User: The target is the GpW protein from Desulfoluna spongiiphila: MAYTQDDLSAVQTAIISLATGKRVVRVMLSSGKTIEYDTAGLKDLKTLRSEIQAELNAAAGKRRFFRTVTSKGL

The starting design is an antibody Fv: VH: DVKLVESGGGLVKLGGSLKLSCAASGFTFSSYQMSWVRQTPEKRLELVATIGSSGIITYHPDTMKGRFTISRDNAKNTLYLQMSSLKSEDTALYYCARFSLGPDYFEAYWGQGTTLTVSS VL: DVVMTQTPLSLPVSLGDPASISCRSSQSFLDINGNTNLHWYLQKPGQSPKLLIYKVSNRESGVPDKFSGSGSGTDFTLKISRVEAEDQGVYFCSQQFGMIITFGGGTKLEIK

Backbone model:
Amino acid sequence: MAYTQDDLSAVQTAIISLATGKRVVRVMLSSGKTIEYDTAGLKDLKTLRSEIQAELNAAAGKRRFFRTVTSKGL
Amino acid sequence: DVKLVESGGGLVKLGGSLKLSCAASGFTFSSYQMSWVRQTPEKRLELVATIGSSGIITYHPDTMKGRFTISRDNAKNTLYLQMSSLKSEDTALYYCARFSLGPDYFEAYWGQGTTLTVSS
Amino acid sequence: DVVMTQTPLSLPVSLGDPASISCRSSQSFLDINGNTNLHWYLQKPGQSPKLLIYKVSNRESGVPDKFSGSGSGTDFTLKISRVEAEDQGVYFCSQQFGMIITFGGGTKLEIK
Repeated sequence: MAYTQDDLSAVQTAIISLATGKRVVRVMLSSGKTIEYDTAGLKDLKTLRSEIQAELNAAAGKRRFFRTVTSKGL
Repeated sequence: DVKLVESGGGLVKLGGSLKLSCAASGFTFSSYQMSWVRQTPEKRLELVATIGSSGIITYHPDTMKGRFTISRDNAKNTLYLQMSSLKSEDTALYYCARFSLGPDYFEAYWGQGTTLTVSS
Repeated sequence: DVVMTQTPLSLPVSLGDPASISCRSSQSFLDINGNTNLHWYLQKPGQSPKLLIYKVSNRESGVPDKFSGSGSGTDFTLKISRVEAEDQGVYFCSQQFGMIITFGGGTKLEIK
């Protein structure tokens, strides 16, 4: 599991910062990785947001599936 | 029952420093993003800083950058705000808060606040 | 920056009358799930803010149904169908964008 809820929060913060006038944002992920985006990279940043959300959704589905099959809670 | 208790406020001279603390209980502190929000004497609410659940990722508005540092100690269930180079406009009631946003829910918890007064 | 403008700043209301508070955002924003993360708080005298309405129109648990929220885009409204003395205080709208939380300037509601 590479992404966390903190990563989603950080990317969302960066998107609105670019949309409201910042020329450049630096996004630090929970892994410690730092990525820099300018306004031309806004589409790539929104793509990253979608990737993070999809991974978090998949992880949530896996926890429900394991609970059903194994009779163990998370 | 979620409980947030701020402490460390007081009277400080211009240019001084102060560290605020917030003791958290009633929830798994290490699972939640946390914020400091201040209320000015004019009753306006302003975000001071936000910190991610692991303490790695932080956000400070431009007006707060360089002077205020948010941090947390997840082993002690404590949120911190280190303040330096204090100005008169920093006089406010400082709240510890948890704003938990999800796809289908939102939760908001505020402490009682701790007062900082900056004097000349 | 996203600016939240509330009107009116002061709202004197007769006991039992309805009240309406407007909040305008400088930026229209939907999150990836199509939600507007606009919230309403009430701060009673001497207390911390308490959540009333979240995500535009959802009442927080324990909030009376006389409170309702509506709106879309940049324009949002909080309505109180019948004002009582315990409804006095300062009302704030707020929007959240990840780690950024913004607040309107507040509306002081008082019984005249």

How does it sit on the target?

Reply: The structures here are computed, and each effect comes from comparing predicted interfaces, not from measurement. Numbering runs sequentially along each chain, and antibody residues are labelled heavy or light.

In CDR-H2, heavy Ser53 and Ser54 hydrogen-bond to target Asp6, while heavy Ile57 lies against target Asp6, Ala10, Met28 and Leu29. Along the target's helix, Thr13 meets heavy Tyr59 and light Met99 and Ile100, and target Ile16 meets light Val2, Phe29 and Phe97. From the framework, heavy Asp62 forms a salt bridge with target Lys22, and light Asp1 hydrogen-bonds to target Thr20.

User: What do heavy Ser53→Phe, Ile57→Asn and Leu101→Trp do?

Reply: Predicted binding is much weaker, and the mutant cannot be placed reliably. Heavy Phe53 lacks the hydroxyl that bonded to target Asp6, and heavy Asn57 brings a polar group to a largely nonpolar patch, so either may hurt. Heavy Leu101 had no stable contact to lose.

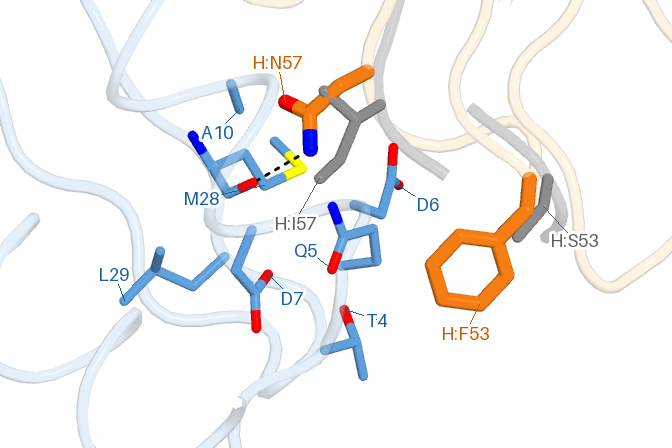
Heavy Ile57→Asn and Ser53→Phe near target Asp6, Ala10, Met28 and Leu29, with old side chains gray, new ones orange and target residues blue. The close-ups each come from a single predicted structure, whose polar contacts are dashed; the text counts only contacts that most of the models share.

User: What about heavy Ser53→Gly with light Gly98→Lys?

Reply: This pair is predicted to weaken binding greatly, leaving the pose uncertain. The serine hydroxyl goes again. Light Gly98 only grazed target Ser9, Gln12 and Thr13, but there may be too little room there for lysine.

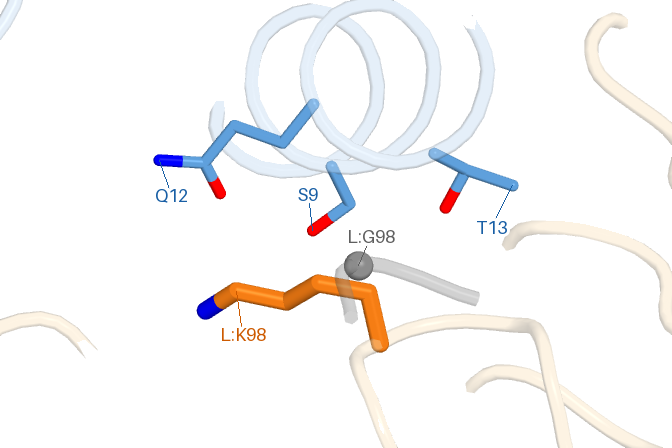
Light Gly98→Lys beside target Ser9, Gln12 and Thr13.

User: And heavy Ser53→Leu with Tyr59→Met?

Reply: Predicted binding is again far weaker, with no dependable pose. Leucine's side chain cannot hydrogen-bond to target Asp6, and flexible methionine may be a poor substitute for the ring against target Thr13.

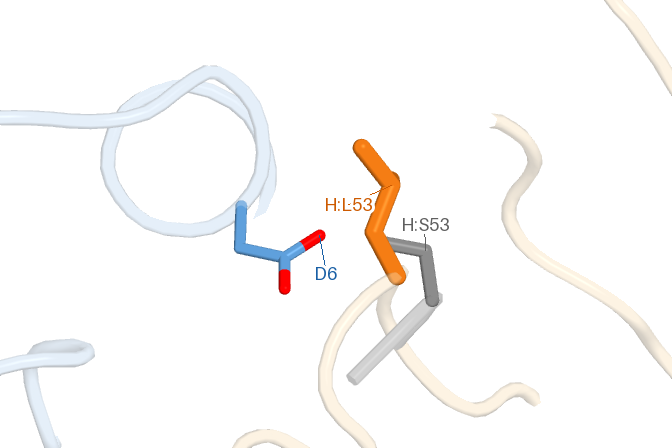
Heavy Ser53→Leu beside target Asp6.

User: How do heavy Tyr59→Phe and light Phe29→Leu fare?

Reply: They are predicted to weaken binding. Heavy Phe59 still rests on target Thr13, but light Leu29 loses hold of target Ile16, and light Ile32 loses target Ser50 and Gln53. That suggests the smaller side chain in CDR-L1 is the costlier change.

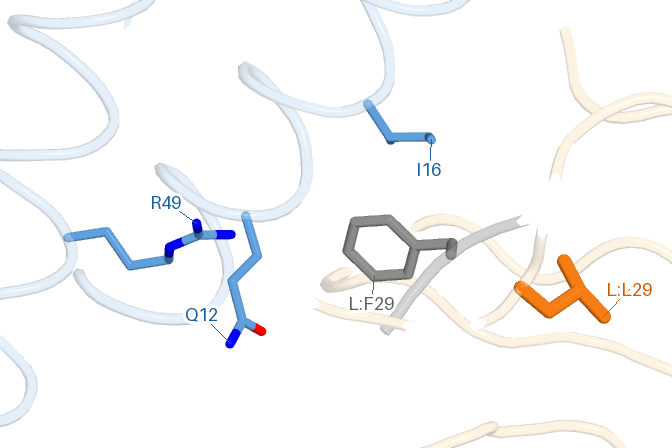
Light Phe29→Leu near target Gln12, Ile16 and Arg49.

User: What happens with heavy Gly52→Asp and light Phe29→Val?

Reply: Predicted binding is much weaker, and no clear pose emerges. Heavy Gly52 sat just beside target Asp6, so an aspartate there could be repelled. Light Val29 is probably too short to cover target Ile16 as the ring did.

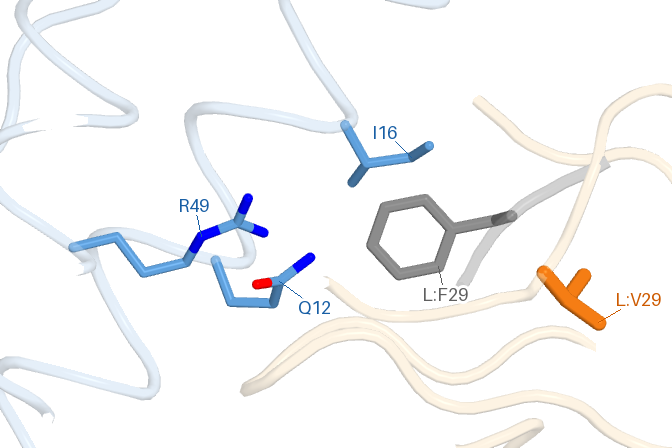
Light Phe29→Val, laid onto the earlier design's pose, near target Gln12, Ile16 and Arg49.

User: And heavy Leu101→Arg with light Phe29→Trp and Met99→Ser?

Reply: Together they are predicted to weaken binding. Light Trp29 keeps target Ile16, now joined by light Gln27, and heavy Arg101 only brushes target Ser9 and Gln12. Light Ser99 retains the backbone hydrogen bond to target Thr13, but loses the one to target Ser9 and the packing against both, a plausible source of the loss.

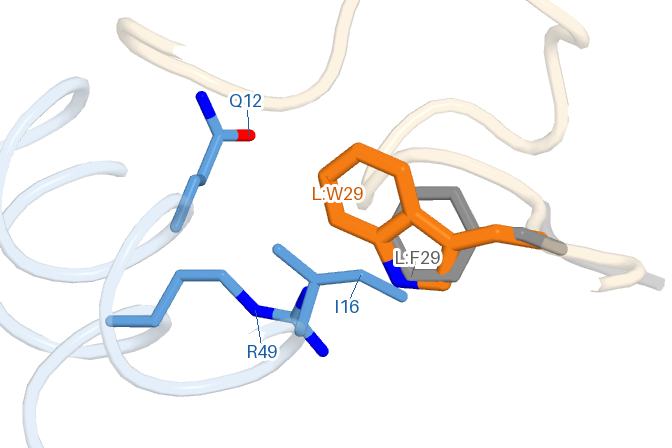
Light Phe29→Trp near target Gln12, Ile16 and Arg49.

User: What about heavy Ser53→Tyr with light Met99→Gln?

Reply: Predicted binding is weaker. Light Gln99 keeps methionine's contacts, reaches target Ala10 and adds a hydrogen bond to target Thr13. Heavy Tyr53 leans on target Thr4 and Asp6 and keeps the backbone bond, but serine's side-chain bond is gone, which may outweigh those gains.

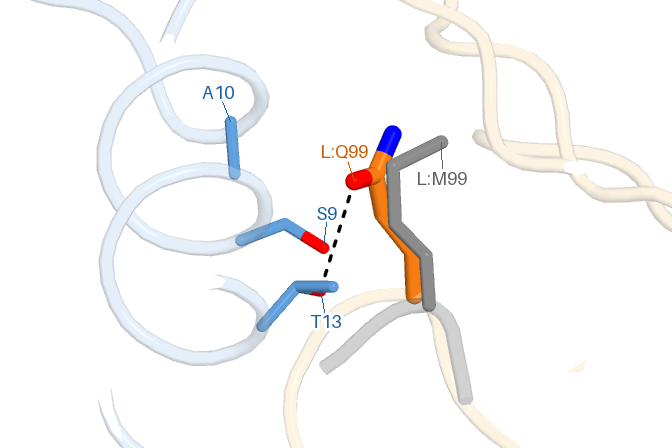
Light Met99→Gln beside target Ser9, Ala10 and Thr13.

User: What do heavy Ile56→Arg and Tyr59→Gly do?

Reply: They are predicted to weaken binding sharply, with no trustworthy placement. Heavy Ile56 only skimmed target Met28, Leu29 and Ser30, where a charge may be unwelcome, and glycine removes the ring that covered target Thr13.

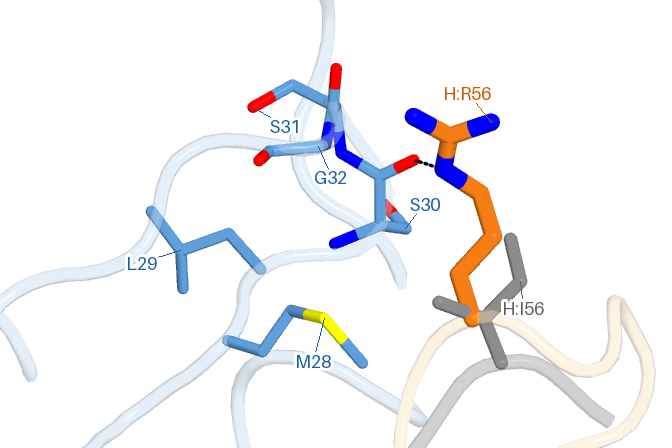
Heavy Ile56→Arg near target Met28, Leu29 and Ser30.

User: And heavy Gly52→Thr with Ser54→Gly?

Reply: Predicted binding is about unchanged, so the starting design remains the running best. Heavy Thr52 now presses against target Asp6, and heavy Gly54 keeps the backbone bond to it. Elsewhere, gains and losses seem to cancel: light Met99 trades target Ser9 for Ala10, light Ile100 gains target Ile16, and heavy Ile57 loses target Asp6.

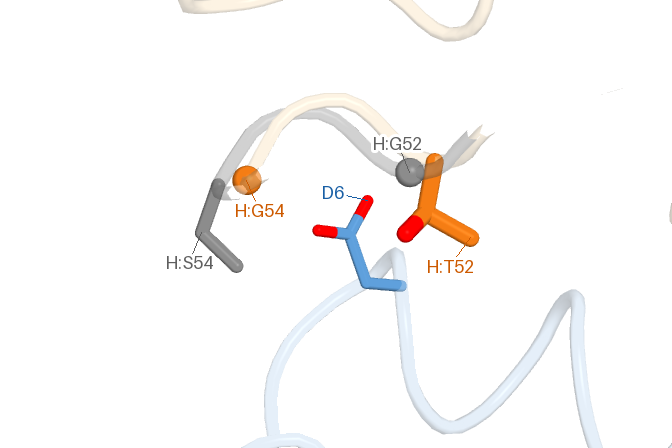
Heavy Ser54→Gly and Gly52→Thr beside target Asp6.

User: How do heavy Gln33→Ala and light Met99→Phe fare?

Reply: They are predicted to strengthen binding, and this mutant becomes the running best. Heavy Ala33 gives up a hydrogen bond to target Ser9. Light Phe99 loses its backbone bond to that serine but keeps the one to target Thr13, and spreads across target Asp6, Ser9 and Ala10. A broad ring plausibly suits this helix face, though neither mutation is tested alone.

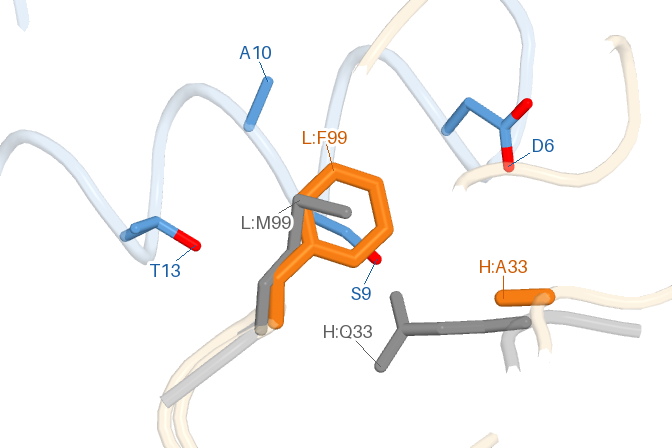
Light Met99→Phe and heavy Gln33→Ala near target Asp6, Ser9, Ala10 and Thr13.

User: What about heavy Ala33→Glu with light Phe99→Met?

Reply: Predicted binding is much weaker than for the running best. Heavy Glu33 hydrogen-bonds to target Ser9 but puts its negative charge near target Asp6, while light Met99 loses the ring's contacts with target Asp6 and Ala10. Repulsion and lost packing probably both count, even though light Phe29 gains target Ala19 and Thr20.

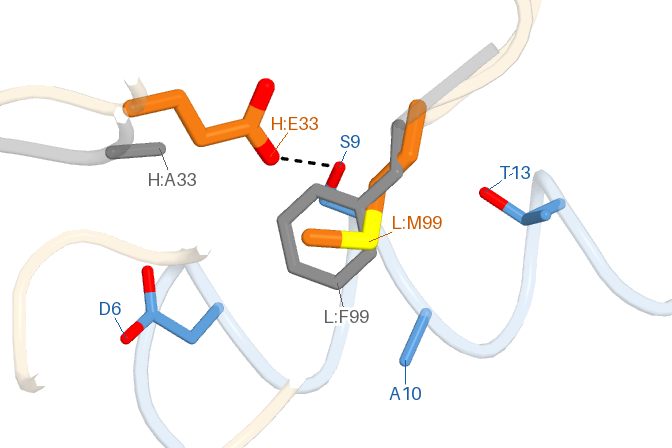
Light Phe99→Met and heavy Ala33→Glu near target Asp6, Ser9, Ala10 and Thr13.

User: And light Phe29→Val with Phe99→Leu?

Reply: These are predicted to weaken binding greatly, and the pose becomes unreliable. In the running best, light Phe29 covers target Gln12, Ile15 and Ile16, and light Phe99 covers the preceding helical turns. Smaller aliphatic side chains probably cannot span those surfaces.

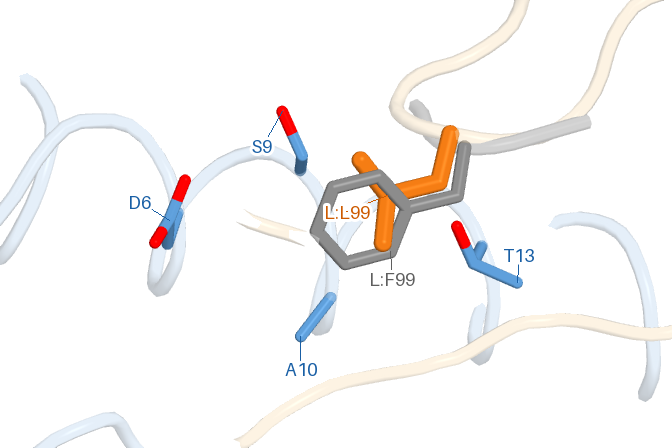
Light Phe99→Leu, laid onto the earlier design's pose, near target Asp6, Ser9, Ala10 and Thr13.

User: What happens with heavy Ile56→Leu, Ile57→Pro and Tyr59→Asn?

Reply: Predicted binding is far weaker, without a settled pose. Heavy Ile56 lay against target Ser30, heavy Ile57 against the patch around target Met28, and heavy Tyr59 against target Thr13. Proline may distort CDR-H2, and asparagine offers less packing surface than a ring.

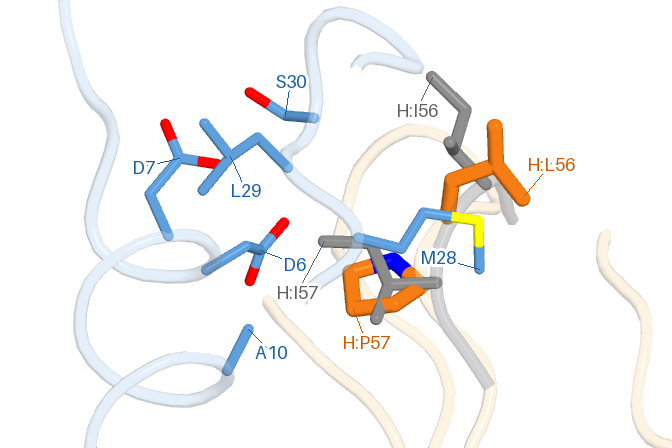
Heavy Ile57→Pro and Ile56→Leu near target Asp6, Ala10, Met28, Leu29 and Ser30.

User: What do light Phe29→Trp and Ile32→Gln do?

Reply: They leave predicted binding about the same, so neither is kept. Light Trp29 holds target Ile16 but loses target Gln12 and Ile15. Light Gln32 stays against target Arg49 and Gln53, loses target Ser50, and hydrogen-bonds to target Gln12 and Gln53. The new bonds may just offset the lost packing and the approach of heavy Lys65 to target Lys22, a like charge.

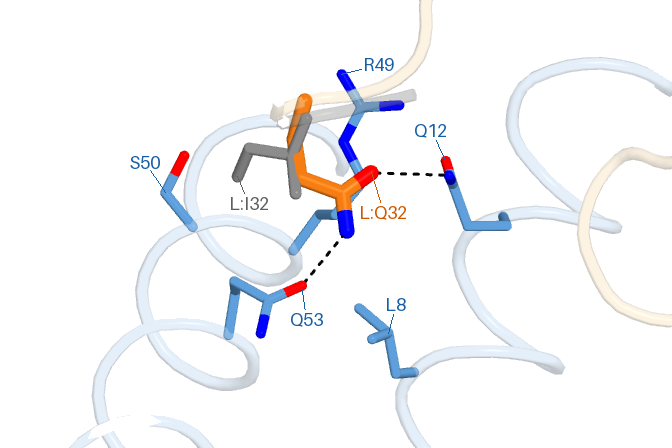
Light Ile32→Gln near target Gln12, Arg49, Ser50 and Gln53.

User: And heavy Leu101→Ile with light Ile100→Leu?

Reply: Predicted binding is stronger, making this the running best. Heavy Ile101 grazes target Gln5, as leucine did. Light Leu100 exchanges packing against target Thr13 for a backbone hydrogen bond, while light Gln27 gains target Ile16 and light Ile32 gains target Leu8. The light chain may seat better, although heavy Lys65 again nears target Lys22.

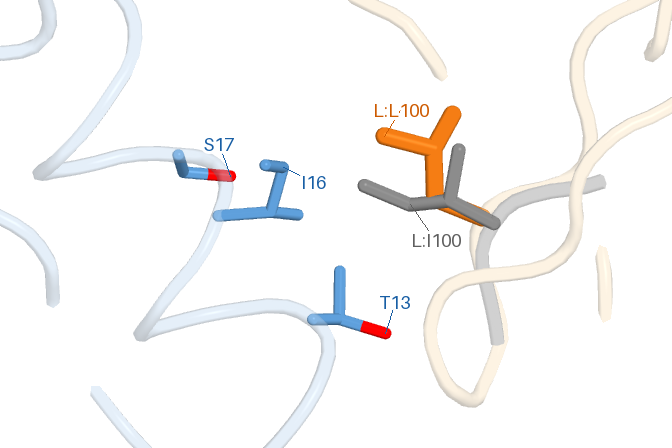
Light Ile100→Leu beside target Thr13, Ile16 and Ser17.

User: How do heavy Ser54→Lys and Gly102→Ser fare with light Ile32→Val?

Reply: They are predicted to strengthen binding, and all three join the running best. The contacts do not explain why. Heavy position 54 still only brushes target Asp6, and heavy position 102 still has no lasting contact. Light Val32, like isoleucine before it, meets target Leu8, Arg49 and Gln53 and makes a backbone hydrogen bond to target Gln12.

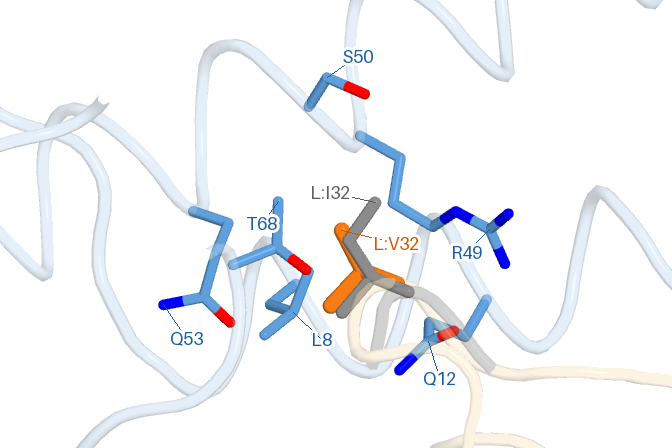
Light Ile32→Val near target Leu8, Gln12, Arg49 and Gln53.

User: What about heavy Tyr59→Pro with light Phe99→Leu?

Reply: Predicted binding is much weaker, with no convincing pose. The mutant loses one ring from target Thr13 and another from target Asp6, Ser9 and Ala10, and proline may also strain the backbone.

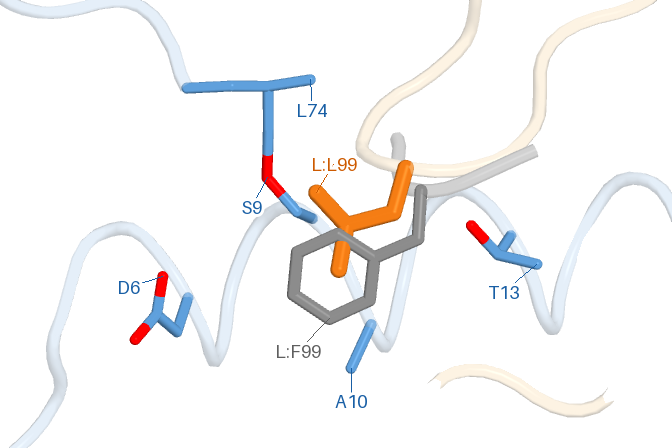
Light Phe99→Leu, laid onto the earlier design's pose, beside target Asp6, Ser9, Ala10 and Thr13.

User: Which design is best overall?

Reply: It carries heavy Gln33→Ala, Ser54→Lys, Leu101→Ile and Gly102→Ser, with light Ile32→Val, Met99→Phe and Ile100→Leu. Its predicted binding is much stronger than the starting design's, and its interface is modelled with confidence.

Its sequence is: VH: DVKLVESGGGLVKLGGSLKLSCAASGFTFSSYAMSWVRQTPEKRLELVATIGSKGIITYHPDTMKGRFTISRDNAKNTLYLQMSSLKSEDTALYYCARFSISPDYFEAYWGQGTTLTVSS VL: DVVMTQTPLSLPVSLGDPASISCRSSQSFLDVNGNTNLHWYLQKPGQSPKLLIYKVSNRESGVPDKFSGSGSGTDFTLKISRVEAEDQGVYFCSQQFGFLITFGGGTKLEIK

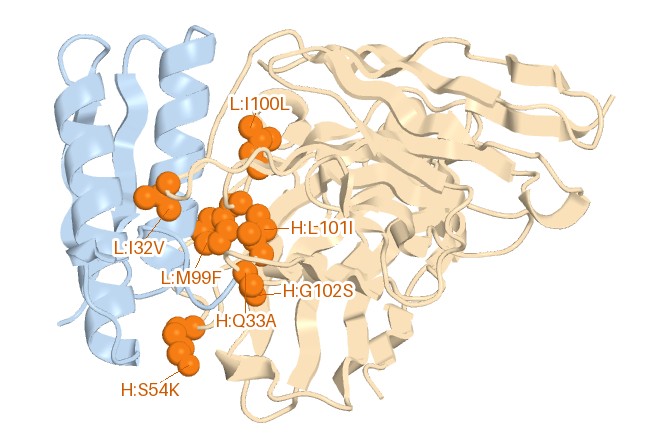
The whole final complex, with the target pale blue, the binder pale orange and side chains that differ from the start as orange spheres.

User: What does this target want from a binder?

Reply: The predictions favor aromatic cover along the target's helix: light Phe99 over target Asp6, Ser9 and Ala10, heavy Tyr59 against target Thr13, and a ring at light position 29 against target Ile16. They also favor heavy Ser53's small hydroxyl at target Asp6, nonpolar heavy Ile57 at target Met28 and Leu29, and backbone hydrogen bonds from light Phe97, Phe99 and Leu100 to target Thr13. Heavy position 54 and light position 32 appear more tolerant.

They disfavor acidic side chains at heavy positions 33 and 52 near target Asp6, smaller replacements for the rings, proline at heavy positions 57 and 59, and long positive side chains at heavy position 56 or light position 98. Because the mutations come in groups, each single-position preference remains an inference.